# A minibinder against a Mesorhizobium phage tail protein

A phenylalanine on a loop of the target, a phage tail protein from an unclassified Mesorhizobium, meets both the first and third helices of the starting 69-residue minibinder. Beside it lie strands rich in aromatic and aliphatic side chains. All structures and binding effects described here are inferred by computation, not observed.

Target sequence, possibly a single domain: MGKEIGSLTAASTLTGAELLHVIQAGNSRQTTVGALPAWKVAASWAFSTNVGNVDFTGLAGYNELMAVVRGITTSASGTLVLQVSTDNGSTFRSTSGDYVTIGATGAETNSIAAAGFNTGNLTSARSGYVWIPQAGLNGVVKPIHNFAAGVAAMFVQSTSPINALRIVNTAGGNLTAGSAWVLGR

Starting binder: DFQRERLRQQLEVLQMMMDDFLLDNPENRKEAERMFNRIKRMLENGDSPAKIFEKIQELFDFIVDSLEQ

A model of the two together, with the target as the first chain:
């Protein structure tokens, strides 16, 4: 007799190699836990000393990328933003018009960055996310979702896959506290 | 209208994050679900966008704590 799922012994920490049974086109087939789409931490940063920016390279091969920041402070007053690279960090796109933001009326405004991480409503430093759901797709512009209230954005300078990310303050200066993660899937 | 749609998008992203980040932490996931459902009700009830965003920020911080573990 089979068991109810709730009566099974809990698994140990999964490795990703564990087999799963699936039905595809009416056929029983196997896959692994690791083949299921889940966010992986592709890179991380935690403050240990002042830096002018944080660059994450080697991000090729993900379909989607999300940058998450928590508690980042800066030495100069400005906007904490994400910028992207399609050449693995040799060039980060930072020229006005490489990105656009789309306001409530549908009007496009040129921008130098994917999005600002919105921290204006926090009790501490900046926290938020920027999600690029088509980051790895070739031949399309890249819609960008961000935690900041307000507007949608797009990376429009290139249709190539994004493979590196930069966190930087538009006013320059240093990042002086906090943490960041890049998630991929 | 525009503000409310942005809050809905933020909530959808937070659901995606809590479903993955808290997958192996059922107690924290259950707490995140309580917070999420409260925010969803606030949005349905037409509560002020500023109050809704404040609660969205609390849920974000709760979820992201799992990345530091």
């Amino acid at each position: 007799m089979g068991k109810e799922i709730g009566s099974l012994t809990a698994a140990s920490t999964l490795t990703g190699a564990e087999l799963l049974h699936v039905i595809q086109a009416g056929n029983s087939r196997q896959t692994t836990v690791g083949a299921l789409p889940a966010w992986k931490v592709a890179a991380s940063w935690a403050f240990s000393t002042n830096v002018g920016n944080v660059d994450f390279t080697g991000l090729a091969g993900y379909n989607e990328l999300m940058a998450v920041v928590r508690g980042i402070t800066t030495s100069a007053s400005g906007t904490l933003v994400l910028q992207v690279s399609t050449d693995n960090g040799s060039t980060f796109r930072s020229t006005s018009g490489d990105y656009v933001t789309i306001g409530a009326t549908g009007a496009e405004t040129n921008s130098i960055a994917a999005a600002g991480f919105n921290t204006g409503n926090l009790t501490s430093a900046r926290s938020g996310y920027v999600w690029i759901p088509q980051a790895g797709l070739n031949g399309v512009v890249k819609p960008i979702h961000n935690f900041a209230a307000g507007v949608a954005a797009m990376f429009v300078q290139s249709t190539s896959p994004i493979n590196a990310l930069r966190i930087v303050n538009t006013a320059g200066g240093n990042l002086t506290a906090g943490s960041a993660w890049v998630l991929g899937r | 209208d525009f503000q409310r749609e942005r809050l809905r998008q933020q909530l959808e992203v937070l659901q995606m994050m809590m479903d993955d980040f808290l997958l192996d932490n059922p107690e924290n996931r259950k707490e995140a679900e309580r917070m999420f459902n409260r925010i969803k009700r606030m949005l349905e009830n037409g509560d002020s966008p500023a109050k809704i965003f404040e609660k969205i920020q609390e849920l974000f911080d709760f979820i992201v704590d799992s990345l530091e573990q």

Each variant makes substitutions in the parent sequence, the best binder up to that point, and is compared with it.

## p.Glu68Pro

Glu68, in the binder's C-terminal loop, forms a salt bridge with target Arg70 and rests on Trp181. With proline here, the modelled interface improves, and this variant becomes the parent sequence. Pro68 contacts target Val41 and makes a backbone hydrogen bond to Trp181. Its ring probably steadies the loop against this hydrophobic patch, outweighing the lost salt bridge.

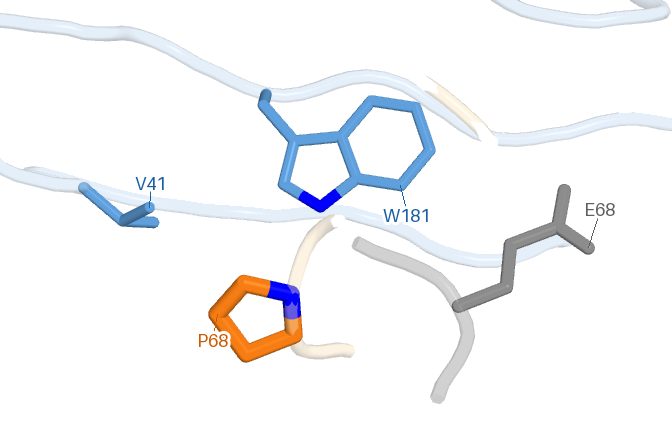
p.Glu68Pro beside target Val41 and Trp181, with the old side chain gray and overlaid on the new pose, the new one orange and target residues blue. Throughout, dashed lines are the polar contacts of just the one model drawn; only those that persist from model to model count as bonds in the text.

## p.Phe53Ile/p.Pro68Lys

Binder Phe53, in helix 3, lies against target Phe147, while Pro68 meets Val41 and Trp181. The predicted effect is negative, so the parent sequence stays. Ile53 has no lasting target contact, and Lys68 gives up the backbone hydrogen bond while bringing positive charge near target Arg70. Either change could be responsible.

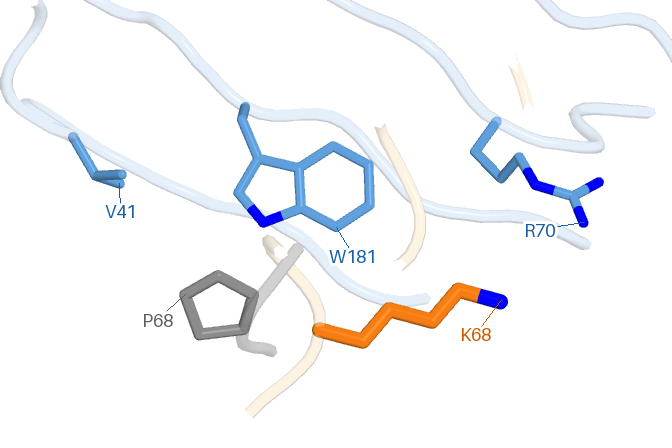
p.Pro68Lys with target Val41, Arg70 and Trp181.

## p.Arg6Ile/p.Pro68Lys

Arg6, in binder helix 1, touches target Gly150, and Pro68 is again replaced at Val41 and Trp181. The modelled interface deteriorates sharply, and both substitutions are dropped. Ile6 contacts target Ala149, and Lys68 once more approaches Arg70. The recurrence makes charge repulsion a plausible cause, although lysine is never tested alone.

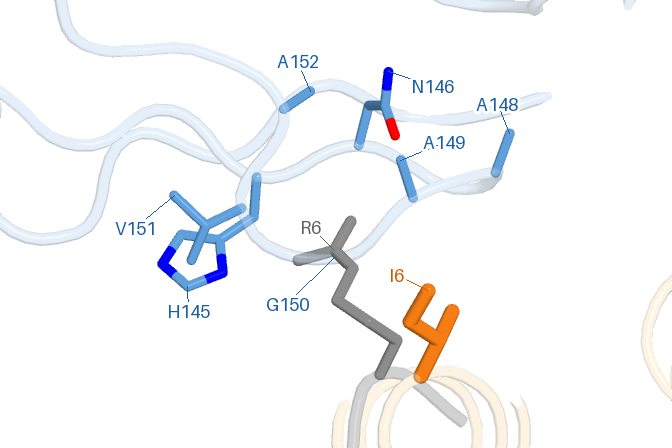
p.Arg6Ile beside the target segment from His145 to Ala152.

## p.Asp20Thr

Asp20, in binder helix 1, contacts target Ala38 and Trp39 and hydrogen-bonds to the Trp39 backbone. The threonine variant is less likely to bind, by the model, and is discarded. Thr20 touches target Trp39 and Leu183 but lacks the hydrogen bond, while binder Phe21 shifts from Trp39 and Val41 toward Val68 and Trp181. The missing bond may have held this part of the helix in register.

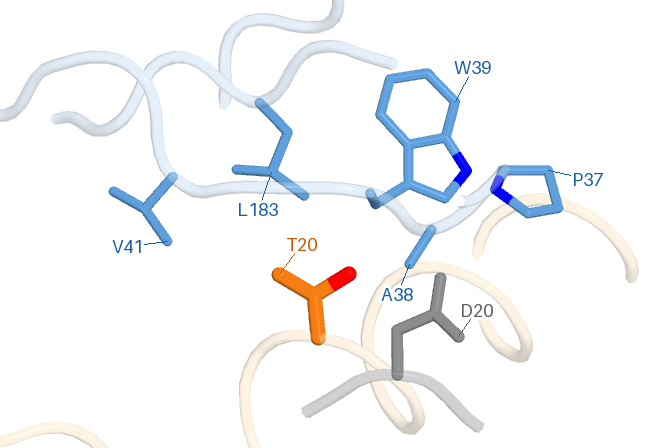
p.Asp20Thr with target Ala38, Trp39 and Leu183.

## p.Gln9Ser/p.Val13Tyr

In binder helix 1, Gln9 touches target His145, and Val13 sits among Met66, Tyr129 and Trp131. The predicted effect is strongly negative, and neither substitution is kept. Ser9 makes no stable contact, Tyr13 meets target Tyr129 and Phe147, and binder Asp20 loses its backbone partner. Tyrosine may be too large for the valine's niche, though serine could also contribute.

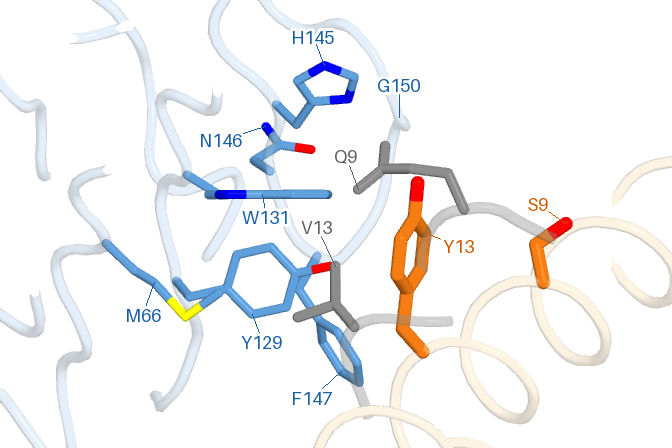
p.Gln9Ser/p.Val13Tyr with target Met66, Tyr129, Trp131, His145 and Phe147.

## p.Asp65Asn/p.Leu67Ile

Asp65, in binder helix 3, pairs with target Arg70, and Leu67, in the following loop, rests on Trp181. This variant is much less likely to bind, by the model, and is set aside. Asn65 only grazes Arg70, and binder Asp61 loses its contacts with Arg70 and Ser127. Ile67 keeps Trp181 and adds a backbone hydrogen bond to Arg70. Lost charge pairing is the likelier cause.

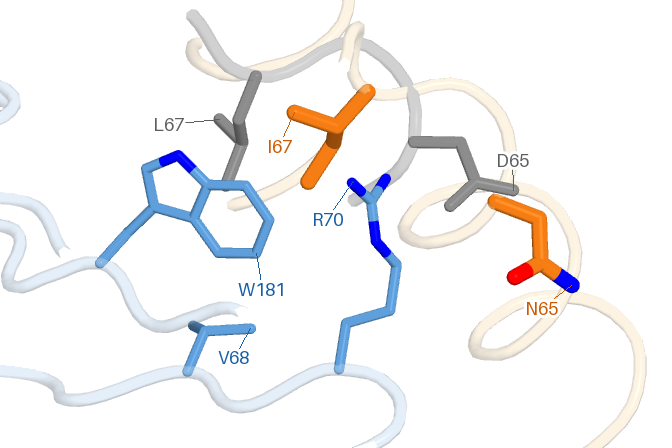
p.Asp65Asn/p.Leu67Ile with target Val68, Arg70 and Trp181.

## p.Phe53Tyr

Binder Phe53 lies against target Phe147. Adding a hydroxyl leaves the modelled interface about as good as before, so the parent sequence stands. Tyr53 keeps the same contact, and the hydroxyl appears to find no useful partner.

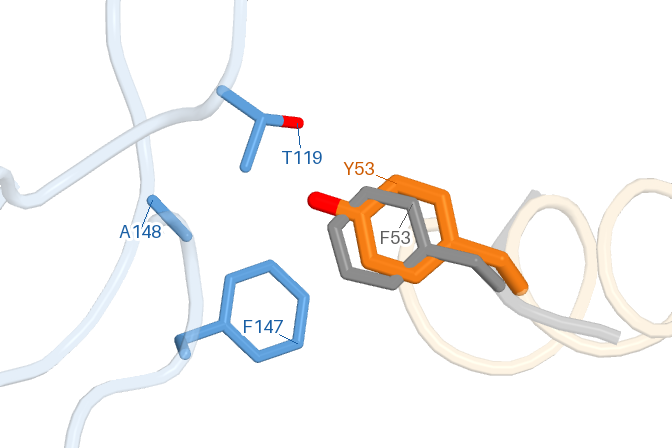
p.Phe53Tyr with target Thr119, Phe147 and Ala148.

## p.Met17Leu/p.Phe53Arg

Met17, in binder helix 1, only brushes target Met66, Val68 and Leu183, while Phe53 contacts Phe147. The predicted effect is positive, and both substitutions enter the parent sequence. Leu17 settles against target Met66, and Arg53 both lies along Phe147 and hydrogen-bonds to its backbone. Binder Gln57 gains a bond to the target Ser127 backbone as Asp61 loses its bond to that residue. Firmer packing and added polar anchoring could each help; their shares are unresolved.

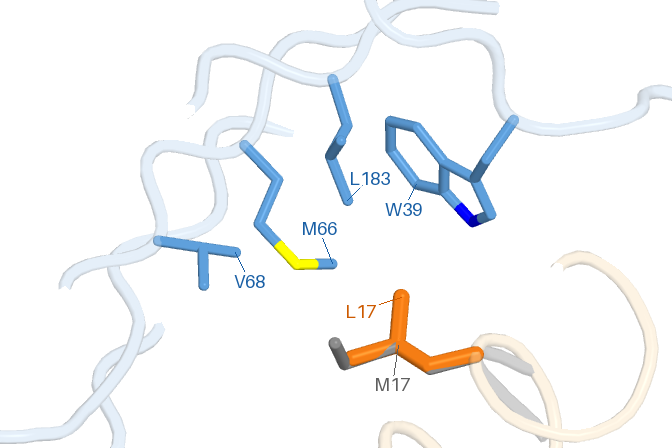
p.Met17Leu with target Trp39, Met66, Val68 and Leu183.

## p.Phe2Arg

Phe2, at the start of binder helix 1, touches target Ala104. The predicted effect of arginine is neutral, and it is not adopted. Arg2 keeps the contact and adds a hydrogen bond to the Ala104 backbone, which may be too exposed to water to add much.

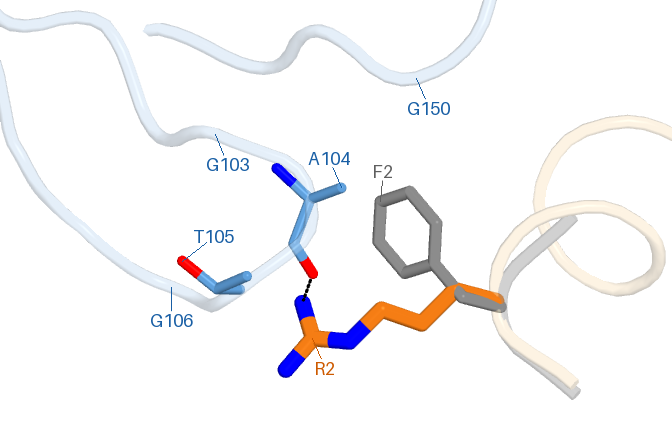
p.Phe2Arg beside target Gly103, Ala104 and Thr105.

## p.Arg6Phe/p.Gln10Thr

Binder Arg6 now hydrogen-bonds to target Asn146 and Val151 and touches Gly150, while Gln10 contacts Phe147 and bonds to its backbone. The variant is about as likely to bind, by the model, and the parent sequence remains. Phe6 covers target Gly150 and Val151, and Thr10 meets Tyr129 and Phe147. Packing apparently makes up for the lost hydrogen bonds.

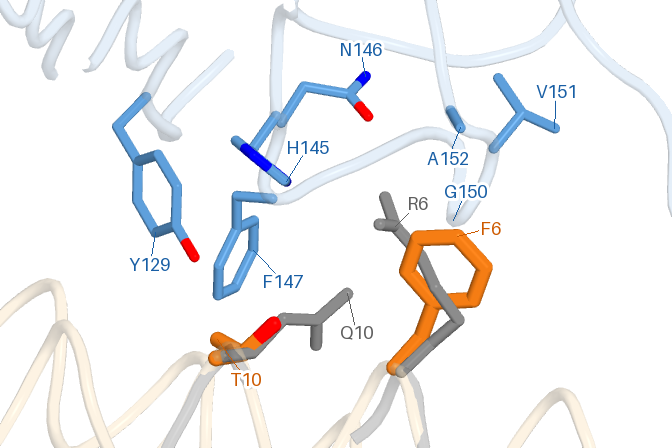
p.Arg6Phe/p.Gln10Thr with target Tyr129, Asn146, Phe147, Gly150 and Val151.

## p.Met16Phe/p.Asp20Phe

In binder helix 1, Met16 rests on target Trp131, and Asp20 holds the Trp39 backbone. The modelled interface deteriorates, so the pair is dropped. Phe16 reaches target Trp39, Met66 and Leu183, and Phe20 spreads over Trp39, Lys40, Val41 and Leu183. However, the hydrogen bond disappears, binder Leu17 leaves Met66, and Phe21 leaves Trp39. The new rings seem to displace useful contacts.

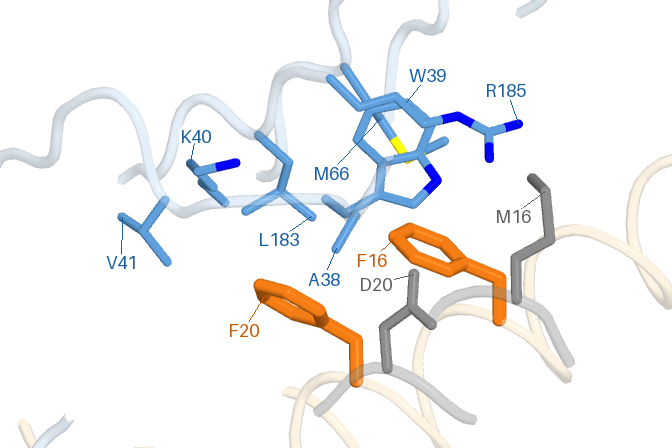
p.Met16Phe/p.Asp20Phe with target Trp39, Lys40, Val41, Met66 and Leu183.

## p.Asp20Glu/p.Leu67Phe

Binder Asp20 engages target Ala38 and Trp39, and Leu67 touches Trp181. Predicted binding is essentially unchanged, and the parent sequence is retained. Glu20 preserves the aspartate's contacts, including its hydrogen bond. Phe67 extends to target Val68 and Leu183, so there seems to be room here, without evident reward for filling it.

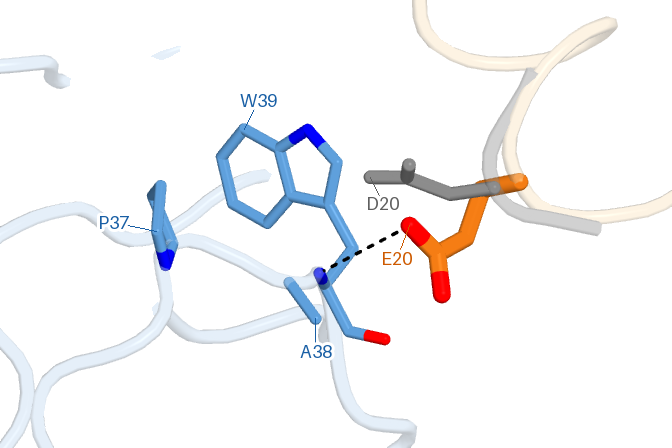
p.Asp20Glu with target Pro37, Ala38 and Trp39.

## p.Val13Phe

Binder Val13 fits among target Met66, Tyr129 and Trp131. With phenylalanine, the modelled interface deteriorates markedly, and valine stays. Phe13 touches the same residues, but binder Met16 loses Trp131 and Phe21 loses Val41. The larger ring probably props the helix away from the target.

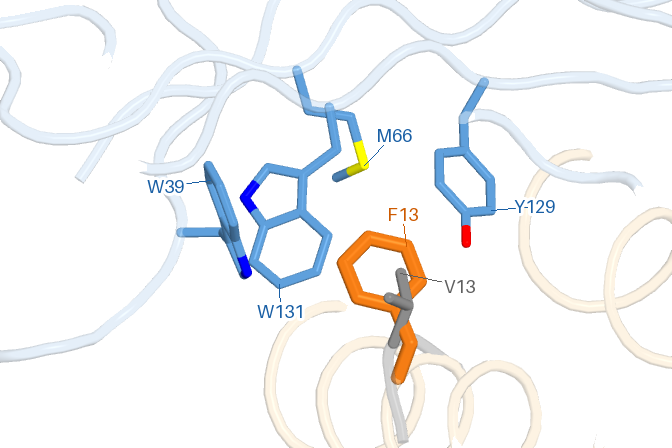
p.Val13Phe with target Trp39, Met66, Tyr129 and Trp131.

## p.Arg6Lys/p.Asp20Asn

Binder Arg6 bonds to target Asn146 and Val151, and Asp20 to the Trp39 backbone. The predicted effect is negligible, and neither substitution is carried forward. Lys6 bonds to target Asn146 and Ala148, while Asn20 reproduces the aspartate's contacts. This suggests that position 20 needs the hydrogen bond more than the charge.

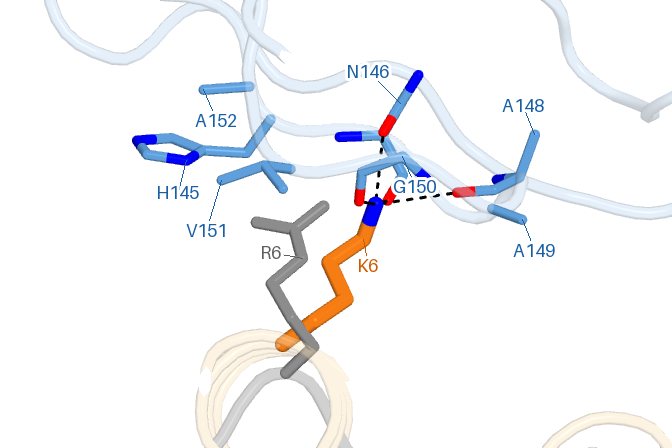
p.Arg6Lys with target Asn146, Ala148, Gly150 and Val151.

## p.Val13Met/p.Leu67Phe

Binder Val13 contacts target Met66, Tyr129 and Trp131, and Leu67 contacts Trp181. By the model, this variant is far less likely to bind, and it is discarded. Met13 keeps the valine's partners and Phe67 again adds target Val68 and Leu183, but binder Met16 loses Trp131 and Gln57 loses Ser127. Since Phe67 was tolerated alongside Glu20, excess bulk at position 13 is the likely cause.

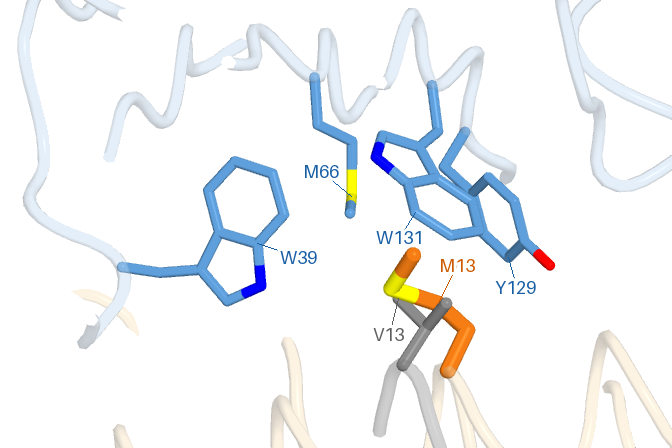
p.Val13Met with target Trp39, Met66, Tyr129 and Trp131.

## p.Leu67Ile

Binder Leu67 rests on target Trp181. The modelled interface holds level with isoleucine, leaving the parent sequence in place. Ile67 keeps the contact, and binder Gln69 also reaches Trp181. This tolerance points to p.Asp65Asn as the source of the earlier pair's decline, although the parent sequence has since changed.

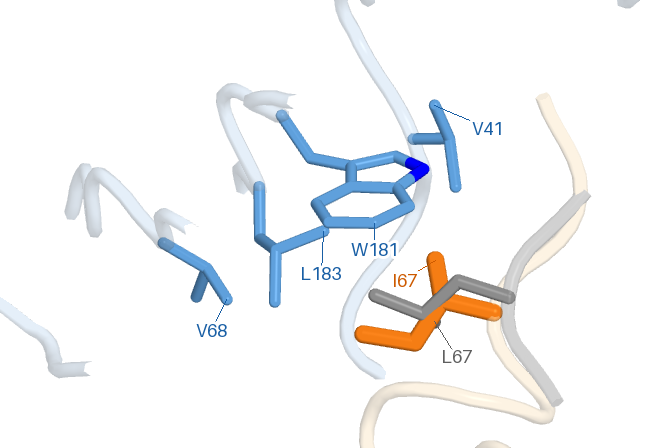
p.Leu67Ile with target Val41, Val68, Trp181 and Leu183.

## p.Asp20Ser

Binder Asp20 touches target Ala38 and bonds to the Trp39 backbone. Serine makes little difference to predicted binding and is not taken up. Ser20 gives up Ala38 but keeps the hydrogen bond that threonine failed to make, supporting that bond as the important feature.

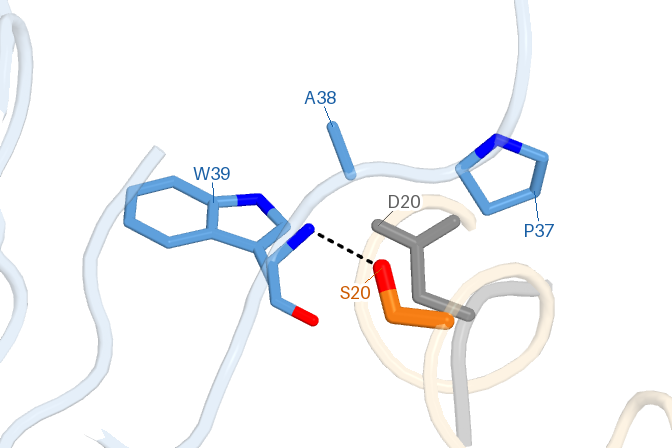
p.Asp20Ser with target Pro37, Ala38 and Trp39.

## The resulting design

The best design is p.Met17Leu/p.Phe53Arg/p.Glu68Pro. It is much more likely to bind than the starting sequence, by the model, and its interface is predicted with confidence.

Final binder: DFQRERLRQQLEVLQMLMDDFLLDNPENRKEAERMFNRIKRMLENGDSPAKIREKIQELFDFIVDSLPQ

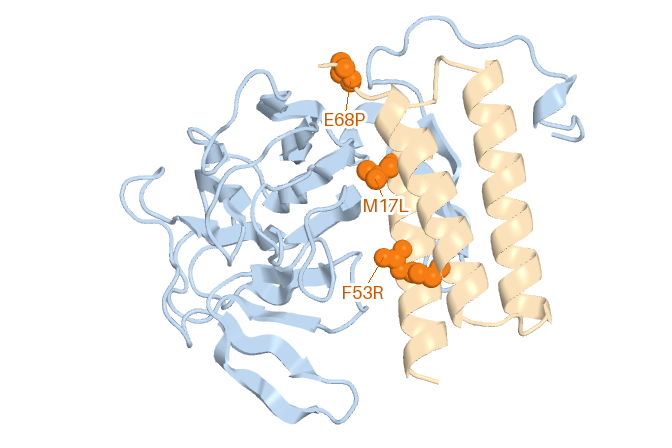
The final complex, with the target pale blue, the binder pale orange and side chains that differ from the start as orange spheres.

## What the predictions favor

On helix 1, the predictions favor a small hydrophobic side chain at binder position 13, against target Met66, Tyr129 and Trp131. Every variant with a larger residue than valine fares much worse. Binder Met16, Leu17 and Phe21 extend this hydrophobic face. Position 20 suits a polar side chain that bonds to the target Trp39 backbone: aspartate, glutamate, asparagine and serine all serve, whereas variants with threonine or phenylalanine decline. Positions 2 and 6 are more permissive.

Target Phe147 is surrounded by binder Gln10, Arg53, Ile56, Gln57 and Phe60, of which the last three remain unvaried. Position 53 appears to need enough reach to contact it, from either an aromatic ring or arginine, with arginine tested only alongside Leu17.

At the C-terminal end, the model favors acidic binder residues at 61 and 65 facing target Arg70, a hydrophobic residue at 67, and proline at 68 against Val41 and Trp181. The changes to avoid are enlarging position 13, losing the hydrogen bond at 20 and, on evidence from paired substitutions, neutralizing Asp65 or placing lysine at 68.